# Reading a nanobody interface, mutant by mutant

The target is trafficking protein particle complex subunit 2-like protein, from an arthropod.

Target sequence: MAACISIIAKNNSPLYIATADLDKEIELQYRVNASLDVVEEKCLQKQTPDSRDLYLGLLYATETYKIYGYVTNTKVKFIIIIDSSNTSFRENEVRTMFRNLHNLYSDAVCNPFYIPGEQLTSKNFDKNVRSIINGM

Starting nanobody (VHH) sequence: QVKLQESGGGLVQPGGSLRLSCASSVPLFSLTVMGWYRQAPGKQRELVAGILRDGSTLYADSVKGRFTISRDDAKNTVFLQMNSLTTEDTAVYYCNAFLLEGPDLYEYWGQGTQVTVSS

A model of the two together, with the target as the first chain:
């Protein structure tokens, strides 16, 4: 079970955030914002954006959370935060979560009524992202 | 080694104000984000306020409208202005920072400053 999933536009404006525990939402927003500088640094370390592996891996960890990153070819950032107490969680599960999230994102932005750069507010999109949070 | 040093805590009556300061041993423009946490006795540490490098801010719902986080890059200092204090604000307040060194993010904490609100 993930603690948070967030989608951030190329210009770092927030497109979407979902948290498993609403009481933690402000701290998880703070952690997402801190991670964006790490994402930028890791993108500068790569020589070309034509790599097929969009997964950045673990961006950083705290005592409570592990924060993972993924960047699309259009420079949209996906952030997934896992509770550090979840010791059964492995890299393959995180990669699968990002792949599923990318598919959901692609479906949402291919909607002809979606305006690029706008927040992702569809209830169906939110339901599907929360299925990823819960491990479904 | 990065050091964060809090000051400005103390005893204050309900309805009063305090201003906390957090001095950084490195220039603030080098830090990714800074924030204030608090921990009351028997409770988990919670984020109170955060400030990003571009000046945008975040607040816990319990302090919105009463607390203001700010920073002064010339003084390498982050502040927390706390107004309209109540006994529920009694806690140790910690300064927190993230420093990006190359591709890695490092988290730093101060030792804390006590704030006590009592009549």
């Amino acid at each position: 079970m993930a603690a948070c999933i967030s989608i951030i536009a190329k210009n770092n404006s927030p497109l979407y955030i979902a948290t498993a525990d609403l009481d933690k939402e402000i701290e998880l927003q703070y952690r997402v914002n801190a991670s964006l500088d790490v994402v930028e640094e890791k993108c500068l370390q790569k020589q070309t954006p034509d790599s097929r592996d969009l997964y950045l891996g673990l961006l950083y960890a705290t005592e409570t959370y592990k924060i993972y990153g993924y960047v699309t070819n259009t420079k949209v950032k996906f952030i997934i935060i896992i509770d550090s107490s979840n010791t059964s969680f492995r890299e393959n599960e995180v990669r699968t979560m990002f792949r599923n999230l990318h598919n959901l994102y692609s479906d949402a932005v291919c909607n002809p009524f979606y305006i690029p750069g706008e927040q992702l507010t569809s209830k169906n999109f939110d339901k599907n992202v929360r299925s990823i949070i819960n491990g479904m | 080694q990065v050091k964060l040093q809090e000051s400005g805590g103390g005893l204050v009556q309900p309805g009063g104000s305090l201003r906390l300061s957090c001095a950084s041993s490195v220039p603030l423009f080098s830090l990714t984000v800074m924030g204030w946490y608090r921990q009351a006795p028997g409770k988990q540490r919670e984020l109170v306020a955060g400030i990003l490098r571009d000046g945008s801010t975040l607040y816990a719902d319990s302090v919105k409208g009463r607390f203001t986080i700010s920073r002064d890059d010339a003084k390498n200092t982050v502040f927390l202005q706390m107004n309209s204090l109540t006994t529920e604000d009694t806690a140790v307040y910690y300064c927190n920072a993230f420093l990006l060194e190359g591709p890695d993010l490092y988290e730093y904490w101060g030792q804390g400053t006590q704030v006590t609100v009592s009549s």

The site is mostly helical, running from target K24 to Q45, with strand residue Y60 and loop residue T62 alongside. It offers nonpolar surface at I26, Y30, A34 and V38, mixed with charges at E27, R31, D37 and E41. The binder meets it with all three CDR loops and part of its framework. Residues are numbered sequentially along each chain, not by an antibody scheme.

All structures and outcomes here are computed rather than measured, with each edit's effect inferred from a predicted complex. Each mutant is compared with the baseline, the best design up to that point.

## Around target R31 and Y30

What does E107V, in the binder's CDR3, do to the complex?

Prediction: It is expected to destabilize the complex greatly. Binder E107 forms a salt bridge with target R31, and the mutant has no reliable docked structure. Valine is short and uncharged, so the likely cost is leaving that arginine without its charge partner.

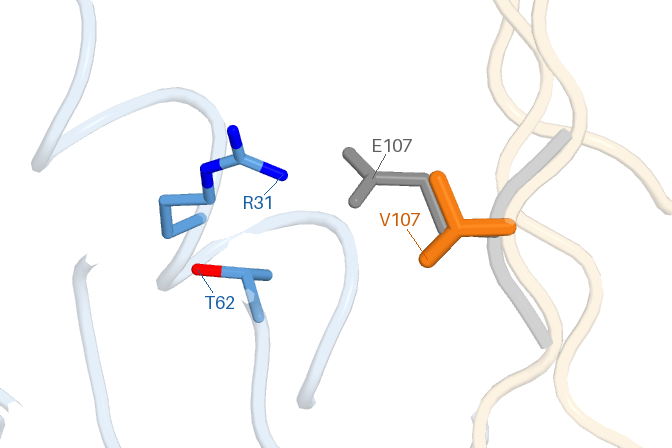
E107V is laid onto the earlier design's pose near target R31 and T62, with the old side chain gray, the new one orange and target residues blue. Throughout, dashed lines are the polar contacts of just the one model drawn; the description keeps to bonds found in a majority of the models.

How does the binder fare with L52F/N96L, in CDR2 and CDR3?

Prediction: The modelled interface deteriorates. Binder L52 rests against target N33, and phenylalanine reaches Y30 as well. Binder N96 hydrogen-bonds to target Y30, whereas leucine can only lie against it. Binder L58 gains contact with target I26, but binder T32 leaves target A34, and hydrogen bonds vanish from binder G35 to target Y30 and binder Q44 to target K24. Extra nonpolar contact may be a poor trade for these bonds, though neither edit can be blamed alone.

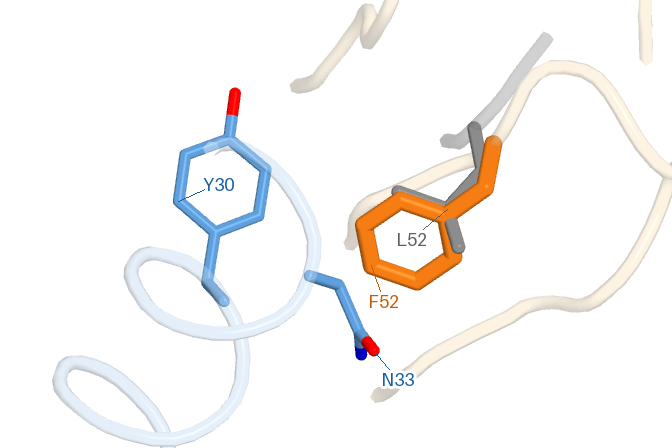
L52F is shown with target Y30 and N33.

What happens with G35M, at the end of CDR1?

Prediction: Predicted binding is much weaker. The backbone of binder G35 hydrogen-bonds to target Y30, and with methionine no convincing arrangement emerges. Glycine has no side chain, which probably lets the tyrosine approach closely.

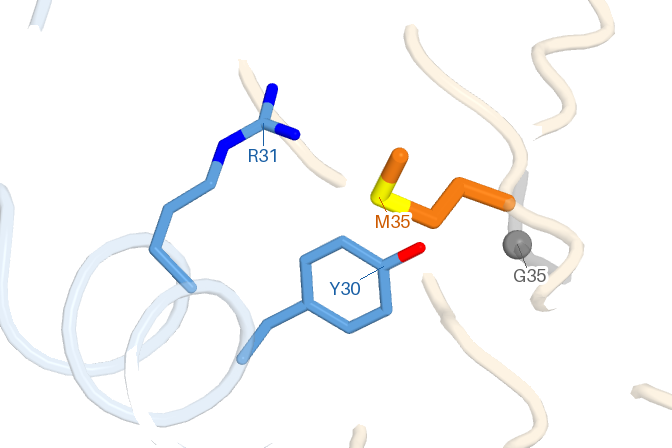
G35M is shown with target Y30 and R31.

And what of V33W, nearby in CDR1?

Prediction: Here the modelled interface deteriorates sharply. Binder V33 sits against target Y30 and A34; tryptophan keeps both and adds N33. However, the salt bridge from binder R53 to target D37 breaks, binder T32 loses target A34, and binder F98 loses target R31. The large ring seems to gain its own contact by displacing its neighbours.

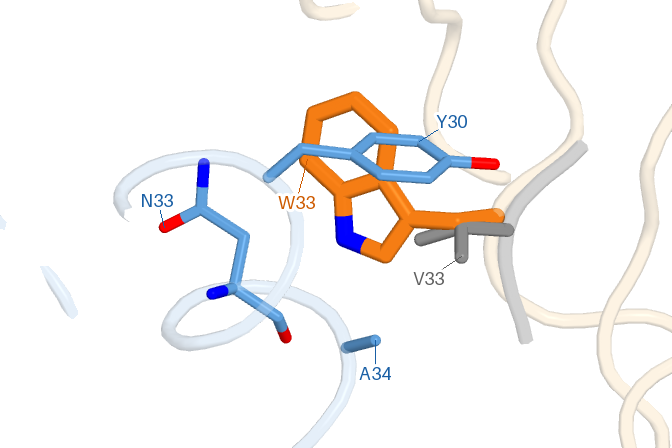
V33W is shown with target Y30, N33 and A34.

How does an aromatic ring fare in CDR1 with G35F?

Prediction: The edit is predicted to destabilize the complex severely. Where binder G35 offers its backbone to target Y30, phenylalanine yields no trustworthy pose. Aromatic rings can stack favorably, but they need room, and this result and G35M both suggest there is little.

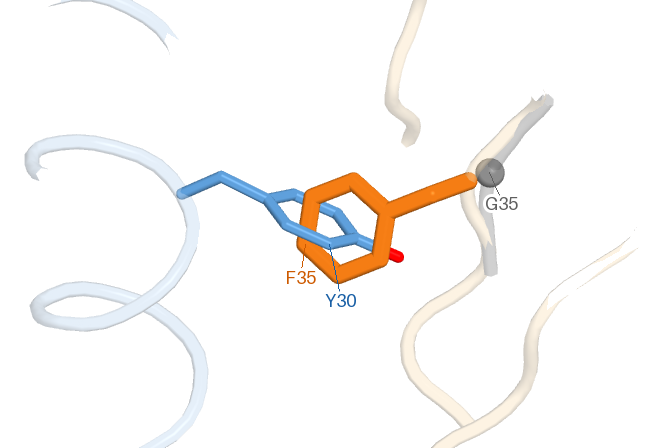
G35F is laid onto the earlier design's pose beside target Y30.

## Along the helix from Y30 to E41

What follows from G50I/L105W, in CDR2 and CDR3?

Prediction: Modelled binding is far weaker. Binder G50 only grazes target Y30, while binder L105 nestles against target A34, V38 and Y60. The mutant cannot be placed with confidence. Both edits add bulk, and either or both could crowd the interface.

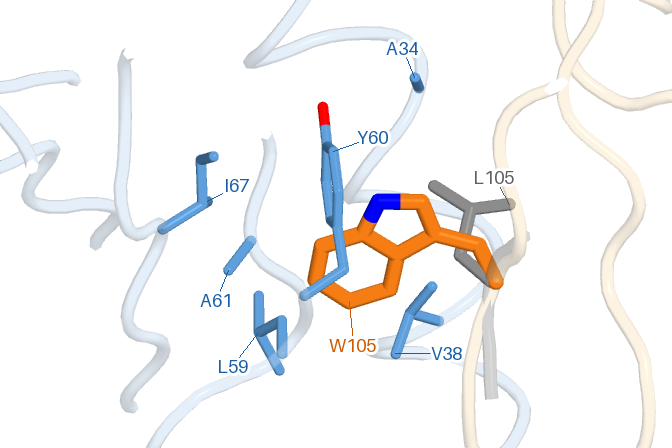
L105W is laid onto the earlier design's pose among target A34, V38, L59, Y60, A61 and I67.

How does the interface respond to F98R in CDR3?

Prediction: A large deterioration is computed. Binder F98 lies among target Y30, R31, A34 and Y60, and arginine leaves the docking unresolved. It replaces a flat hydrophobic ring with a positive charge, which probably suits neither the largely nonpolar patch nor the adjacent target R31.

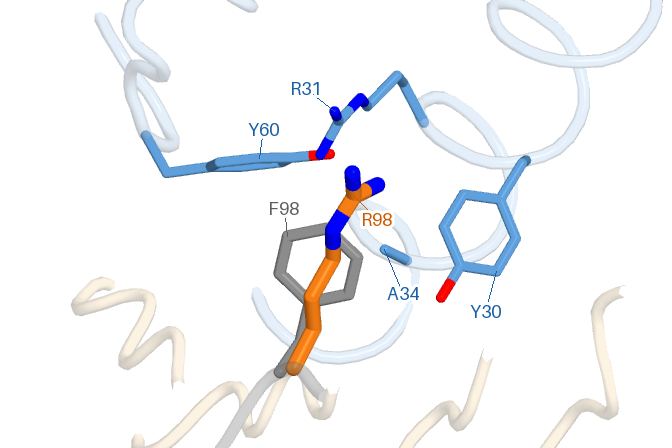
F98R is laid onto the earlier design's pose among target Y30, R31, A34 and Y60.

What is the effect of R53K in CDR2?

Prediction: The edit is predicted to stabilize the complex, and it enters the baseline. Lysine keeps the salt bridge that arginine makes with target D37, so a positive charge still faces the acid. Binder F98 meanwhile loses contact with target R31 and Y60. The contacts do not explain the gain.

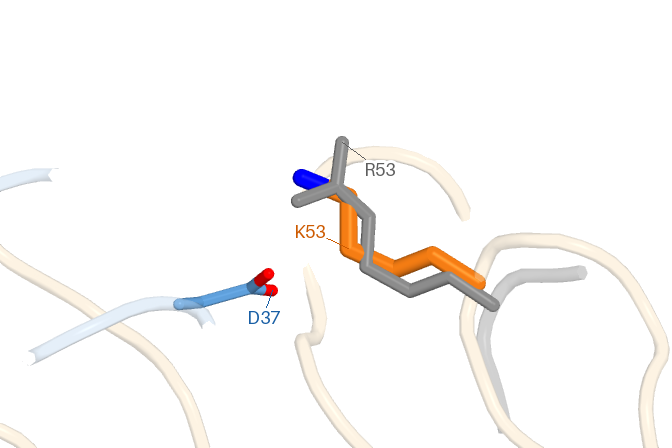
R53K is shown with target D37.

What does a small polar residue do in CDR1, as in G35S?

Prediction: Predicted binding is again much weaker. In this baseline, binder G35 only brushes target Y30, yet serine leaves no dependable pose. Since small, flexible and aromatic side chains all fare poorly, the position may need glycine's lack of bulk or its backbone freedom.

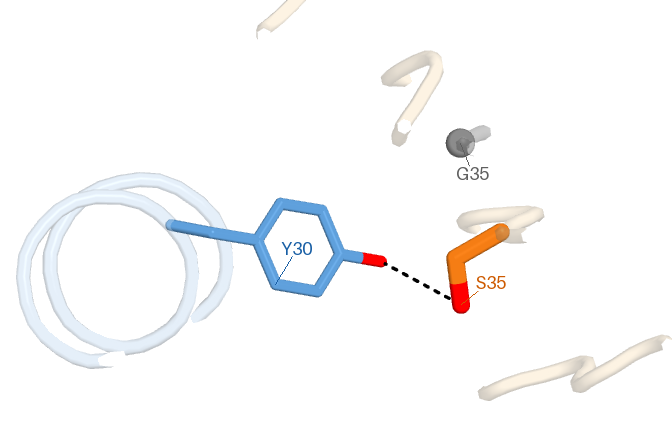
G35S is shown with target Y30.

Where does L52M/P103Q, in CDR2 and CDR3, leave the design?

Prediction: The pair is expected to destabilize the complex. Methionine at binder position 52 adds target Y30 to the existing N33 contact. Binder P103 skims target V38, E41, Q45 and L59, whereas glutamine hydrogen-bonds to the backbone of target L58. Binder K53, L100 and L105 gain contact with target D37, Y60 and T62, respectively. But binder T32 and V33 both leave target A34, and T32 also leaves target D37. Loosening CDR1 may outweigh the gains, although the two edits cannot be separated.

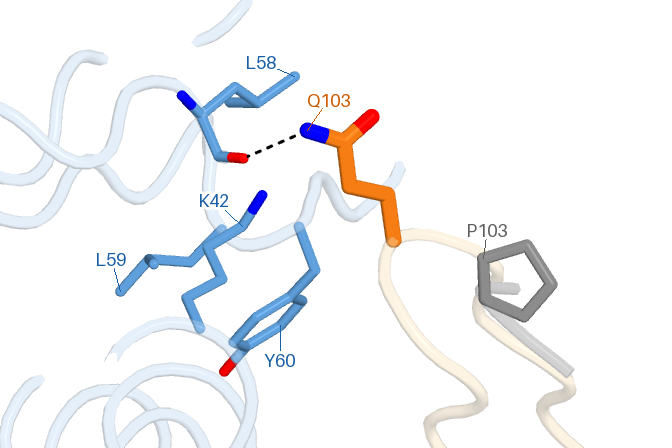
P103Q is shown with target K42, L58, L59 and Y60, with the old binder laid onto the new pose.

## The binder's loops, from rim to centre

What does L28T in CDR1 do?

Prediction: The modelled interface improves, and L28T joins R53K in the baseline. Neither leucine nor threonine touches the target consistently. Elsewhere, binder F98 regains target Y60 and binder T32 loses target A34. An indirect effect on loop shape is possible, but the contacts give no clear reason.

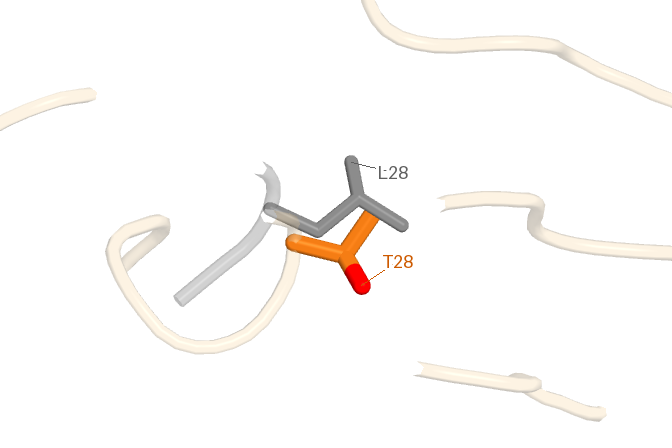
L28T is shown with no target residue close enough to be drawn.

How is L100E in CDR3 received?

Prediction: Predicted binding is essentially unchanged, and the baseline stays. Binder L100 lies against target D37 and V38. Glutamate keeps both contacts while bringing its negative charge near target D37 and E41. Repulsion might be anticipated, but perhaps water screens the charges at this edge.

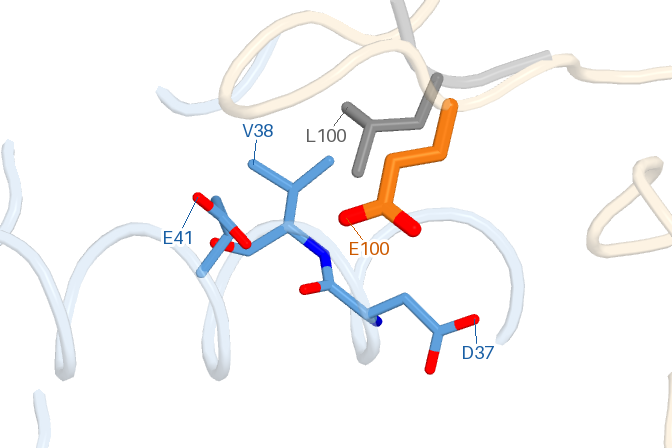
L100E is shown with target D37, V38 and E41.

What comes of F98K in CDR3?

Prediction: The complex is predicted to be greatly destabilized. Binder F98 now contacts target Y30, A34 and Y60, and lysine gives no credible docked model. As with arginine, the likely problem is losing the ring and putting a positive charge on a nonpolar patch.

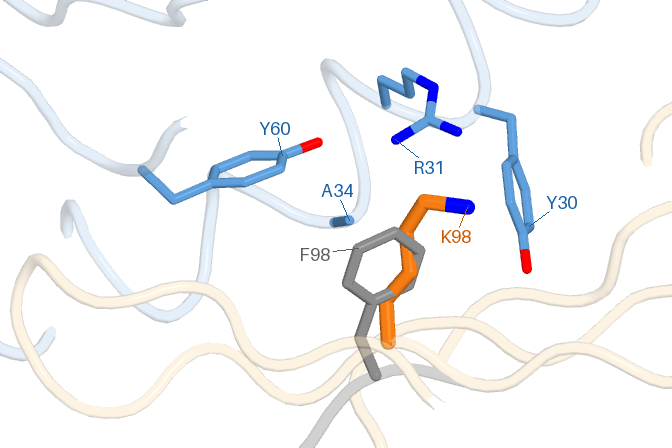
F98K is laid onto the earlier design's pose among target Y30, R31, A34 and Y60.

What about the neighbouring CDR1 edits L31Y/T32S?

Prediction: Predicted binding is stronger, and both edits are carried forward. Binder position 31 has no lasting target contact as leucine or tyrosine. Binder T32 touches only target D37 in the baseline, while serine also hydrogen-bonds to it and reaches target A34, restoring contacts seen in the starting design. A smaller hydroxyl-bearing side chain may fit more easily, but the credit belongs to the pair.

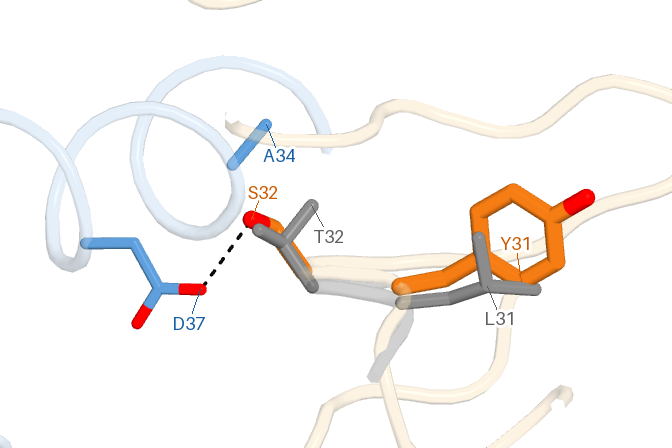
T32S and L31Y are shown with target A34 and D37.

What results from G35I/Y59M, in CDR1 and CDR2?

Prediction: The modelled interface deteriorates greatly. Binder G35 hydrogen-bonds through its backbone to target Y30, whereas isoleucine merely presses against it. Binder position 59 stays in faint contact with target I26. Target Y30 gains backbone hydrogen bonds with binder G50 and L58 and a contact with binder L52. Binder Y37 loses both its bond and its packing with target E27, and binder V33 leaves target N33. Isoleucine plausibly displaces the target tyrosine, consistent with the other replacements of G35, though Y59M is not tested alone.

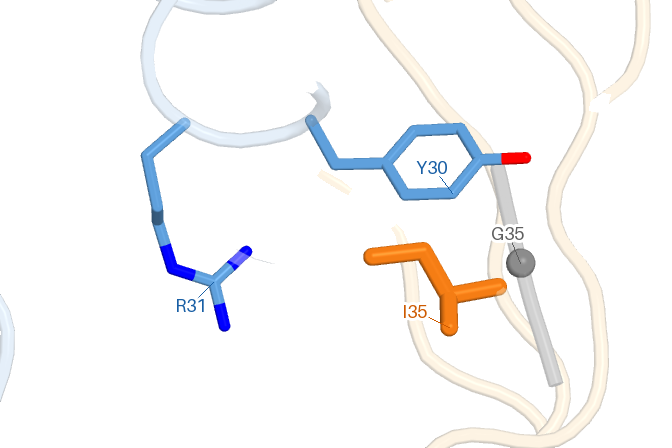
G35I is shown with target Y30 and R31.

## The whole interface

The best design overall is L28T/L31Y/T32S/R53K. Its interface is confidently modelled, and its predicted binding is far stronger than that of the starting nanobody.

Final sequence: QVKLQESGGGLVQPGGSLRLSCASSVPTFSYSVMGWYRQAPGKQRELVAGILKDGSTLYADSVKGRFTISRDDAKNTVFLQMNSLTTEDTAVYYCNAFLLEGPDLYEYWGQGTQVTVSS

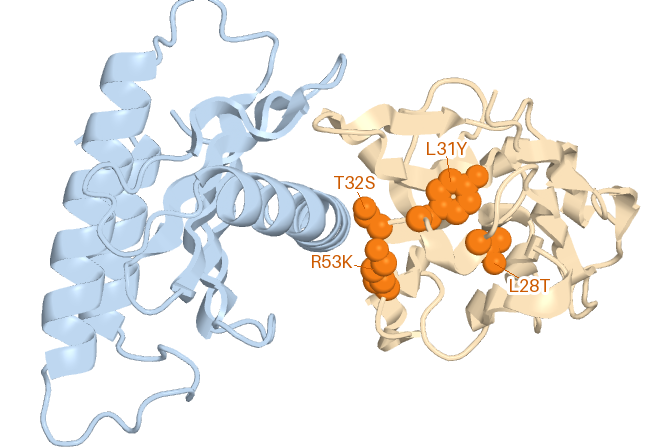
The final complex shows the target in pale blue and the binder in pale orange, with side chains that differ from the start as orange spheres.

## What this target wants from a binder

The predictions favor a close fit around target Y30. Glycine at binder position 35 and asparagine at 96 hydrogen-bond to it, with binder V33, Y37, L47, L58 and F98 packed around it. Binder Y37 also hydrogen-bonds to target E27 and R31, though it is never varied. Over target A34, V38 and Y60, the favored design keeps an aromatic ring at binder position 98 and a leucine at 105.

The predictions also favor an acid at binder position 107 opposite target R31, and a lysine at 53 opposite target D37, with a small hydroxyl-bearing residue at 32 alongside. Binder position 100 tolerates an acid, and threonine at 28 is favored despite making no steady contact.

They disfavor every side chain tried at binder position 35, tryptophan at 33, positive charge at 98 and valine at 107. Bulkier or longer residues at 50, 52 and 105 are suspect, but appear only in paired edits. Above all, the predictions favor preserving the existing fit over adding contacts that disturb it.